Design review of a nanobody against a CopG domain protein

The target was a CopG domain DNA-binding protein from Aphanothecaceae, possibly one domain of the full protein. The site lay along a helix near its C-terminus, together with the tail beyond it and part of an earlier helix.

Target sequence: MPNSIQMALRVPPSLFEKLKLHAQNVNVTKTEVVLSALAQYLNSTEDVPTSVKVAQLEKRVGELEVLVKGQW

Starting nanobody: QVQLVESGGGVVQAGGSLRLSCAASGSIFEYNVMAWYRQAPGNVRRLVAAIASSTGLTNYEDSVRGRFTISRDNAENTVSLQMNSLKPEDTAIYYCNVVDPYLGRRIEYDSWGQGTQVTVSS

Residues are numbered sequentially along each chain, not by an antibody scheme, and every swap was in the binder. At the start, the binder's CDR2 serines hydrogen-bonded to the target's Glu63, CDR1 and CDR3 lay against its Lys59 and Val66, and framework Leu47 met its Trp72. All structures and outcomes were inferred from computational predictions, and none was measured.

Candidate 1. With isoleucine in place of Val99, alanine for Pro101, asparagine for Tyr102 and proline for Leu103, the binder was predicted to bind about as strongly as the starting design, which remained the current lead. Ile99 kept the contact with the target's Val66. Position 102 left the target's Lys59 and position 101 left its Gly62, while Pro103 reached its Glu58, so gains and losses may have canceled.

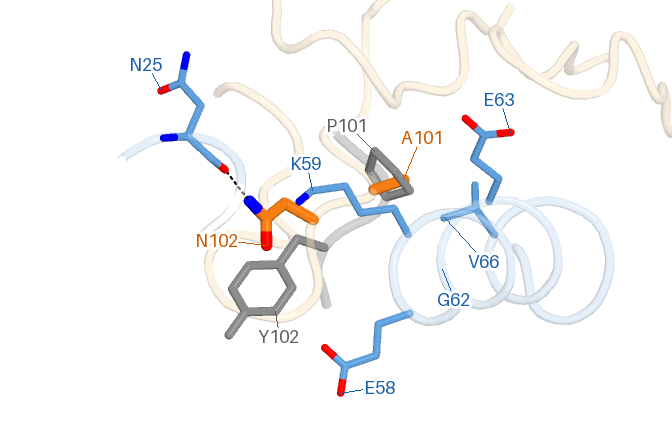
Alanine for Pro101 and asparagine for Tyr102 near the target's Lys59, Gly62 and Glu63, with old side chains gray, new ones orange and target residues blue. Dashes in these pictures mark polar contacts in a single prediction; the text goes by what most predictions agree on, which may be fewer bonds.

Candidate 2. The form with asparagine in place of Phe29, arginine for Ser53, histidine for Thr55 and tryptophan for Asn59 performed far worse in the prediction than the current lead. No reliable binding position emerged. Phe29 had rested on the target's Asn25, Val26 and Lys59, and Ser53 had hydrogen-bonded to its Glu63. Lost aromatic packing or three bulkier CDR2 residues could have been responsible.

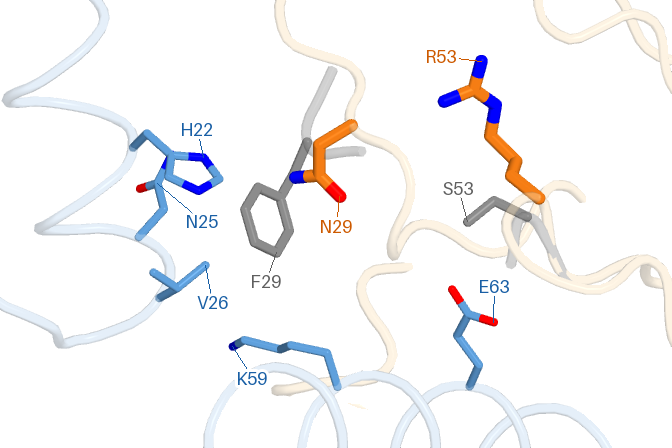
Asparagine for Phe29 and arginine for Ser53, laid onto the earlier pose near the target's Val26, Lys59 and Glu63.

Candidate 3. With glycine in place of Ala52, asparagine for Asp100 and methionine for Tyr102, predicted engagement with the target intensified, and this became the current lead. Flexible Met102 lay against both Glu58 and Lys59 of the target, where tyrosine had reached only Lys59. Gly52 eased away from the target's Glu63, and Asn100 removed a negative charge near an acidic helix without making steady contact. In CDR1, Phe29 lost its packing, while Glu30 and Tyr31 gained hydrogen bonds to the target's Lys59 and His22. No single swap could be credited.

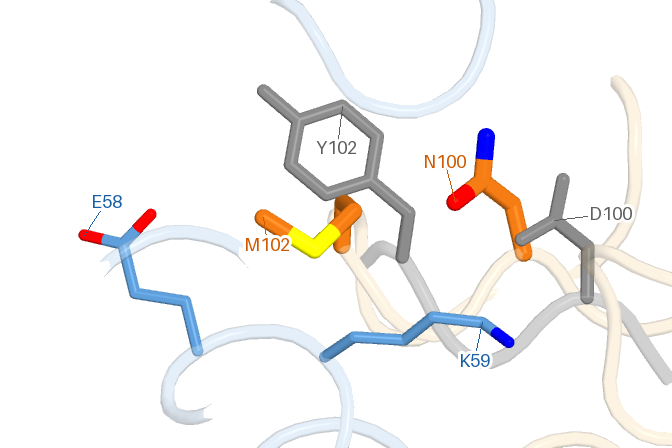
Methionine for Tyr102 and asparagine for Asp100, with the target's Glu58 and Lys59.

Candidate 4. The binder with threonine in place of Ala50, lysine for Ser53, aspartate for Ser54 and isoleucine for Leu57 was expected to bind far less avidly than the current lead. Its placement was uncertain. Both serines had made backbone hydrogen bonds with the target's Glu63, and Ala50 had touched its Trp72. Larger, charged residues may have fitted poorly there, particularly an aspartate facing glutamate.

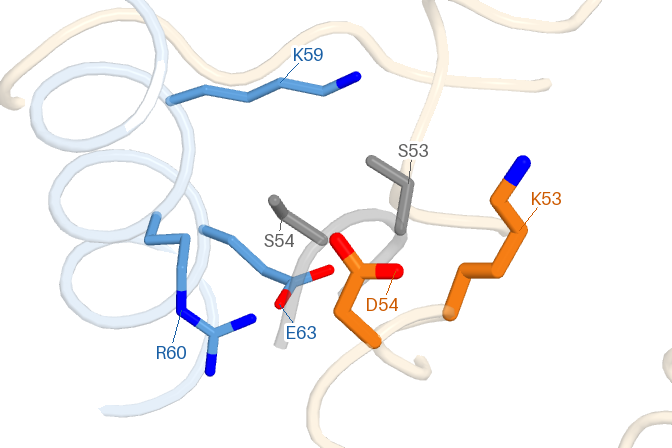
Aspartate for Ser54 and lysine for Ser53, with the target's Lys59, Arg60 and Glu63.

Candidate 5. Aspartate in place of Glu30, serine for Asn59 and tryptophan for Val99 pushed predicted binding sharply downward from the current lead. The complex could not be modelled with confidence. Previously, Glu30 had made a backbone hydrogen bond with the target's Lys59, Val99 had touched its Val66, and Asn59 had bonded to its Leu67 backbone while lying against its Trp72. Which change mattered was unclear.

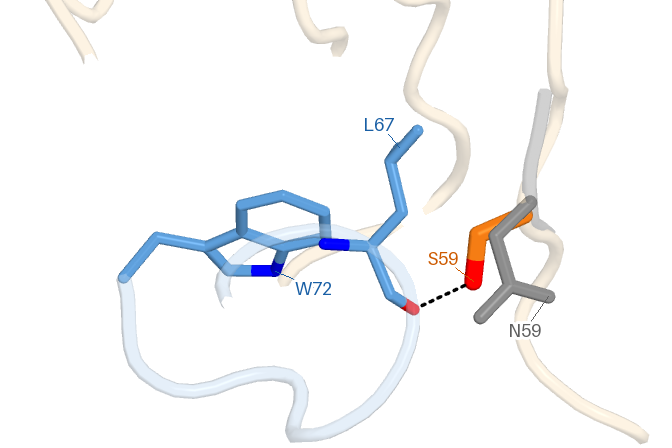
Serine for Asn59, with the target's Leu67 and Trp72.

Candidate 6. The predicted effect of valine in place of Ser27, histidine for Asn59, methionine for Pro101 and tyrosine for Met102 was strongly detrimental relative to the current lead. No dependable pose remained. Pro101 had sat against the target's Gly62 and Glu63, where methionine may have been too long. Tyr102 had been tolerated in the starting design, making it an unlikely sole cause.

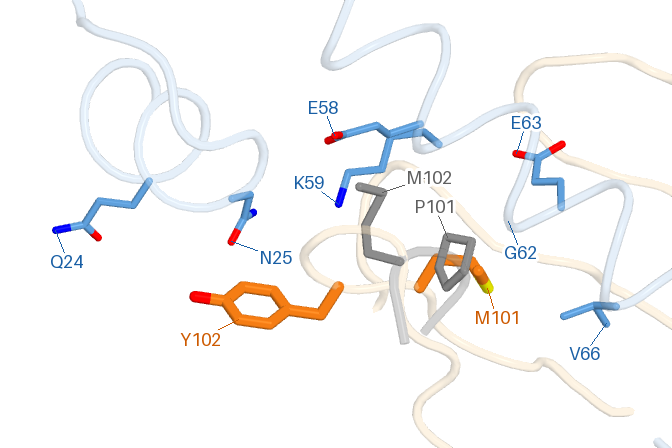
Methionine for Pro101 and tyrosine for Met102, with the target's Glu58, Lys59, Gly62 and Glu63.

Candidate 7. With asparagine in place of Ser27, arginine for Glu30, isoleucine for Tyr31 and aspartate for Thr55, the binder was predicted to bind more weakly than the current lead. Arg30 lost the bond to the target's Lys59, and Ile31 touched only its Asn25, giving up His22 and Val26. Asp55 formed a salt bridge with the target's Arg60, but positions 54 and 55 lost hydrogen bonds to its Glu63. The new charge pair apparently did not cover these losses.

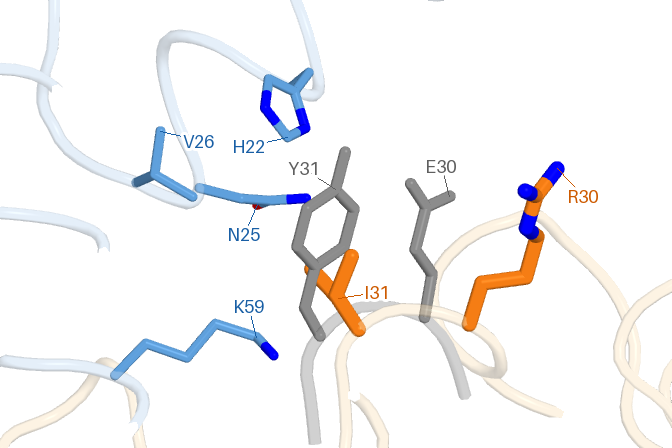
Isoleucine for Tyr31 and arginine for Glu30, with the target's His22, Asn25, Val26 and Lys59.

Candidate 8. The form with aspartate in place of Glu30 and alanine for both Asn59 and Pro101 performed better in the prediction and became the current lead. The shorter Asp30 hydrogen-bonded to the target's His22 and Asn25, where Tyr31 had been, and the binder's Asn32 picked up the target's Lys59. Ala59 still touched the target's Leu67 and Trp72 without the old hydrogen bond, and Ala101 stayed on its Gly62. The rearranged CDR1 plausibly helped, although Asp30 had not been enough in candidate 5.

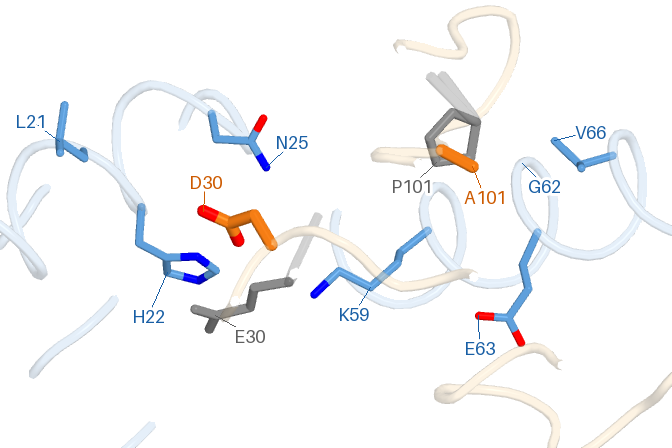
Aspartate for Glu30 and alanine for Pro101, with the target's His22, Asn25 and Gly62.

Candidate 9. With serine in place of Ala59, tryptophan for Val99 and arginine for Leu103, predicted engagement fell far below that of the current lead. The binder found no convincing placement. Leu103 had lain on the target's Glu58 and Val61, and Ala59 on its Leu67 and Trp72, while Val99 had lacked a steady partner. Ser59 and Trp99 had also occurred together in candidate 5, casting suspicion on either or on the pair.

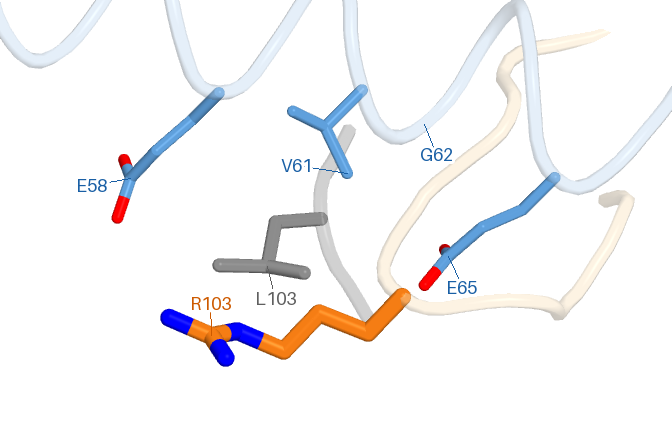
Arginine for Leu103, laid onto the earlier pose near the target's Glu58, Val61 and Glu65.

Candidate 10. The binder with valine in place of Ile51, tryptophan for Gly56, isoleucine for Asn100 and histidine for Leu103 was expected to bind less avidly than the current lead. His103 kept leucine's contacts and added a hydrogen bond to the target's Glu65, while Trp56 found no steady partner. Ile100 could not keep asparagine's hydrogen bond to the target's Asn25, and the binder's Asn32 lost one to the target's Glu63. These polar losses may have outweighed the gain.

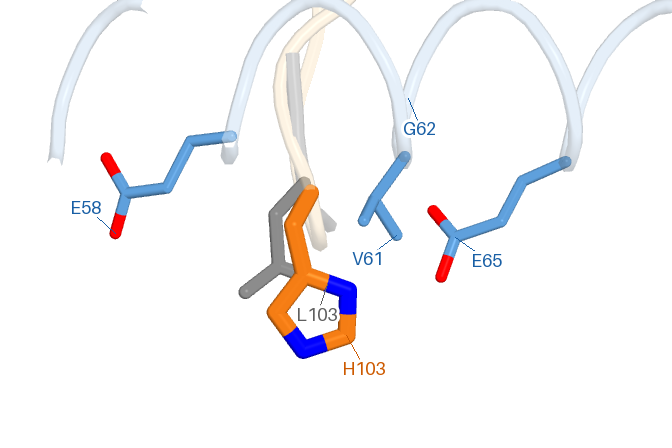
Histidine for Leu103, with the target's Glu58, Val61 and Glu65.

Candidate 11. Asparagine in place of Asp30, histidine for Gly56, isoleucine for Leu103 and asparagine for Arg106 drove predicted binding far below the current lead. Though similar in size to aspartate, Asn30 lost hold of the target's His22 and Asn25, suggesting that the charge mattered. Ile103 still touched the target's Glu58 and Val61 but lost the backbone bond to Glu58. Hydrogen bonds to the target's Arg60 and Glu63 also disappeared.

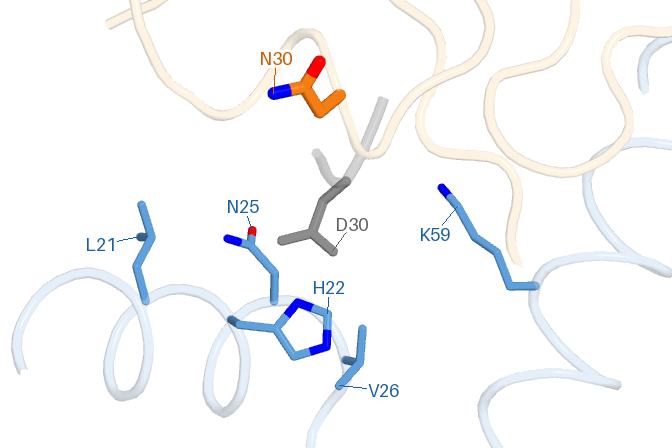
Asparagine for Asp30, with the target's His22 and Asn25.

Candidate 12. The predicted effect of alanine in place of Gly52 and asparagine for both Ala59 and Met102 was detrimental compared with the current lead. The first two swaps restored starting residues and their contacts with the target's Glu63 and Leu67. However, the binder's Thr55 lost its hydrogen bonds to that glutamate, and the shorter, polar Asn102 no longer reached the target's Val26. Either loss could have contributed.

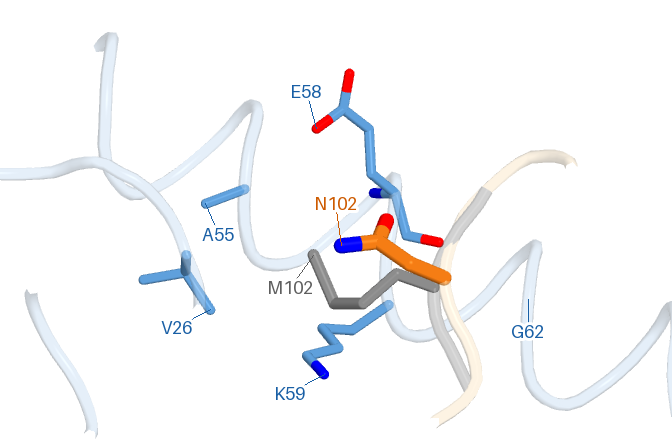
Asparagine for Met102, with the target's Val26, Glu58 and Lys59.

Candidate 13. With serine in place of Val33, glycine for Ser53, valine for Thr55 and tyrosine for Arg106, the binder was predicted to bind far more weakly than the current lead. Its position was unresolved. Val33, Ser53 and Thr55 had all met the target's Glu63, and Arg106 had lain on its Val66. Valine resembles threonine in shape but lacks the hydroxyl, so a lost hydrogen bond to Glu63 was one plausible cause.

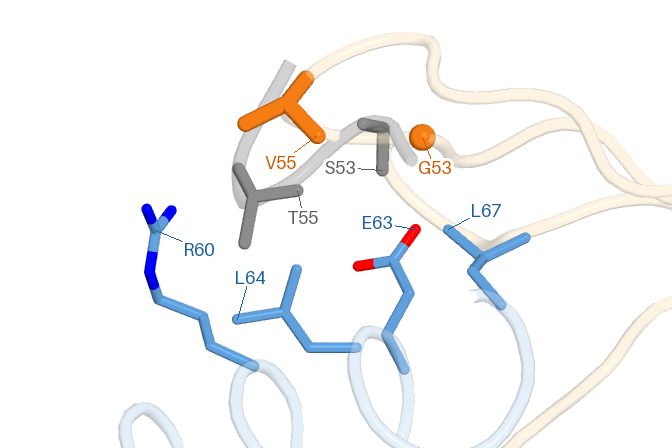
Valine for Thr55 and glycine for Ser53, with the target's Arg60, Glu63 and Leu64.

Candidate 14. The form with leucine in place of Ala101, tyrosine for Leu103 and histidine for Gly104 performed far worse in the prediction than the current lead. No trustworthy complex resulted. This stretch had run close along the target's helix, touching Gly62 and making backbone hydrogen bonds to Glu58 and Glu65. Three larger side chains may have prevented that approach.

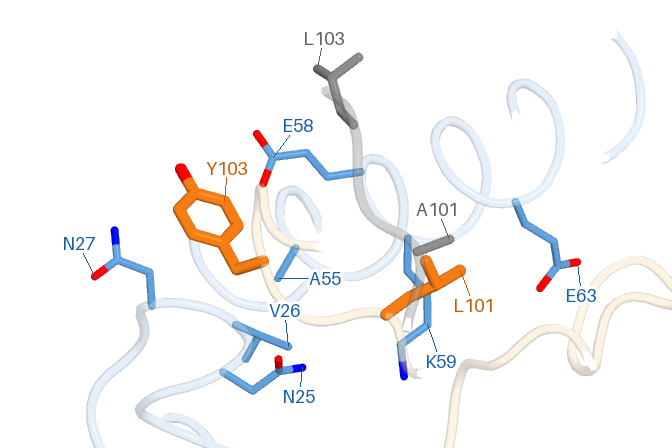
Tyrosine for Leu103 and leucine for Ala101, laid onto the earlier pose near the target's Glu58, Lys59 and Glu63.

Candidate 15. With proline in place of Asp30, valine for Thr55 and tyrosine for Leu57, predicted engagement faded steeply from that of the current lead. The pose was uncertain. Proline and valine lack the polar groups that had bonded to the target's His22, Asn25 and Glu63, so two anchors were probably weakened together. Leu57 had only grazed the target's Leu64 and Leu67.

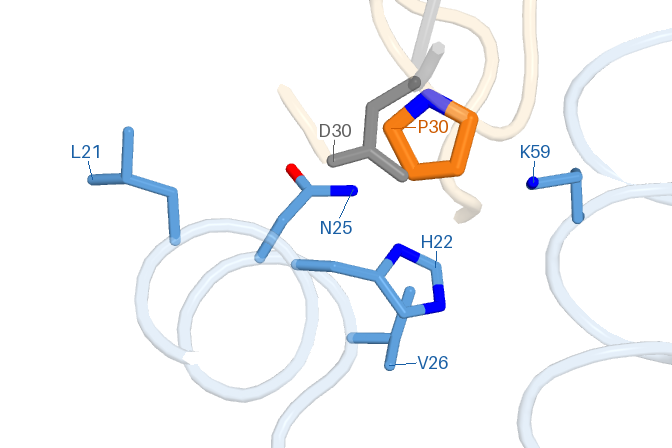
Proline for Asp30, laid onto the earlier pose near the target's His22 and Asn25.

Candidate 16. The binder with tryptophan in place of Val99, arginine for Leu103, valine for Ile107 and glutamate for Asp110 was expected to bind more avidly and became the current lead. Arg103 kept leucine's backbone bond and packing while adding a salt bridge to the target's Glu58. Trp99 reached the target's Trp72, as did the binder's Val33 and Ala50, forming a hydrophobic cluster. Candidate 9 had also carried Trp99 and Arg103, which pointed to its Ser59 as the liability. Still, Val107 and Glu110, though without steady target contact, could have helped indirectly.

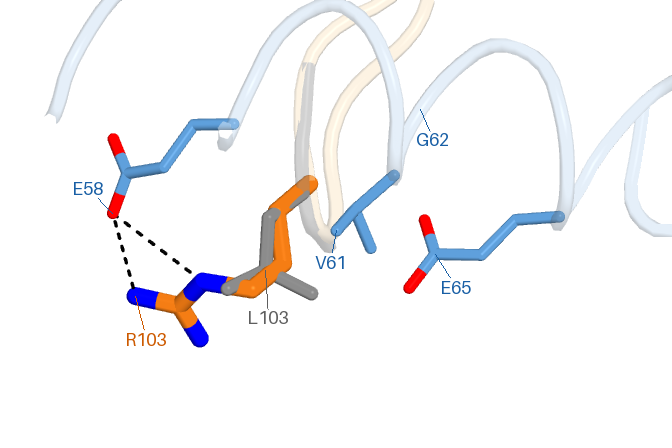
Arginine for Leu103, with the target's Glu58, Val61 and Glu65.

Candidate 17. Glycine in place of Ser54, alanine for Gly104 and asparagine for Arg106 sent predicted binding far below the current lead. No pose could be assigned confidently. Arg106 had formed a salt bridge with the target's Glu65 and touched its Val66, Gln71 and Trp72, a span that short, neutral asparagine was unlikely to match. Ser54 and Gly104 had made backbone hydrogen bonds that altered loop flexibility might also have disturbed.

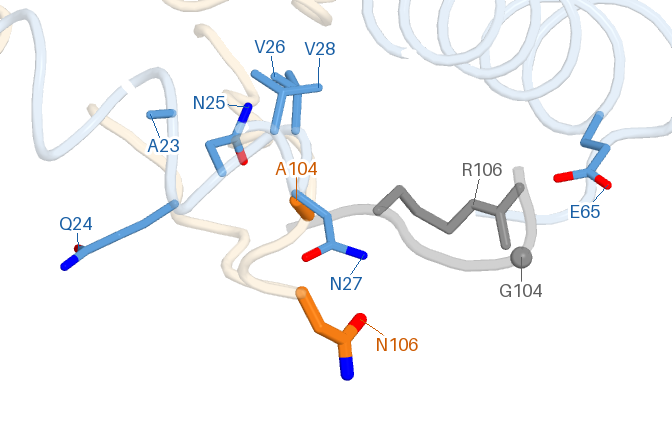
Asparagine for Arg106 and alanine for Gly104, laid onto the earlier pose near the target's Asn25, Val26 and Glu65.

The best design overall was candidate 16, which also carried the swaps from candidates 3 and 8. It was predicted to bind far better than the start, with a confidently modelled interface.

Final nanobody: QVQLVESGGGVVQAGGSLRLSCAASGSIFDYNVMAWYRQAPGNVRRLVAAIGSSTGLTAYEDSVRGRFTISRDNAENTVSLQMNSLKPEDTAIYYCNVWNAMRGRRVEYESWGQGTQVTVSS

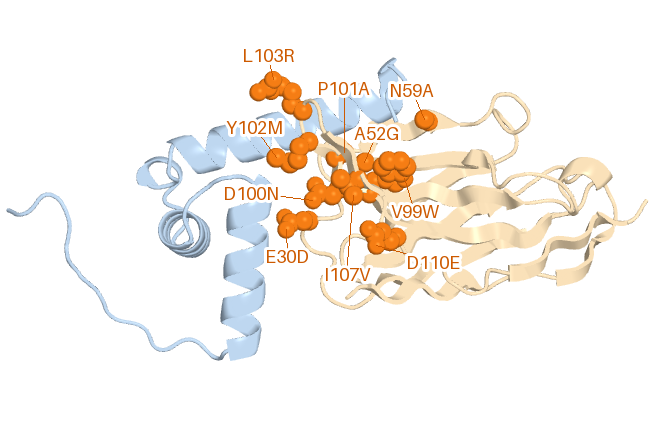
The final complex, with the target pale blue, the binder pale orange and side chains that differ from the start as orange spheres.

Because swaps always came in groups, the preferences at single positions remained inferences. The predictions favored small polar binder residues around the target's Glu63, namely Asn32, Ser54 and Thr55, with Asp30 and Asn100 hydrogen-bonding to its His22 and Asn25 patch. Along the target's helix, they favored a compact Ala101 over Gly62, a flexible Met102 across Val26, Glu58 and Lys59, and Gly104 beside Glu65. The binder's Arg103 and Arg106 suited the target's Glu58 and Glu65, pairing charges while also packing on neighboring valines. The target's Leu67 and Trp72 were best met by nonpolar residues, including Ala50, Leu57, Ala59 and Trp99.

On the binder, the predictions argued against extra bulk at positions 53 to 56, 101 and 104, serine at 59, and giving up the charge of Asp30 or Arg106 or the hydroxyl of Thr55.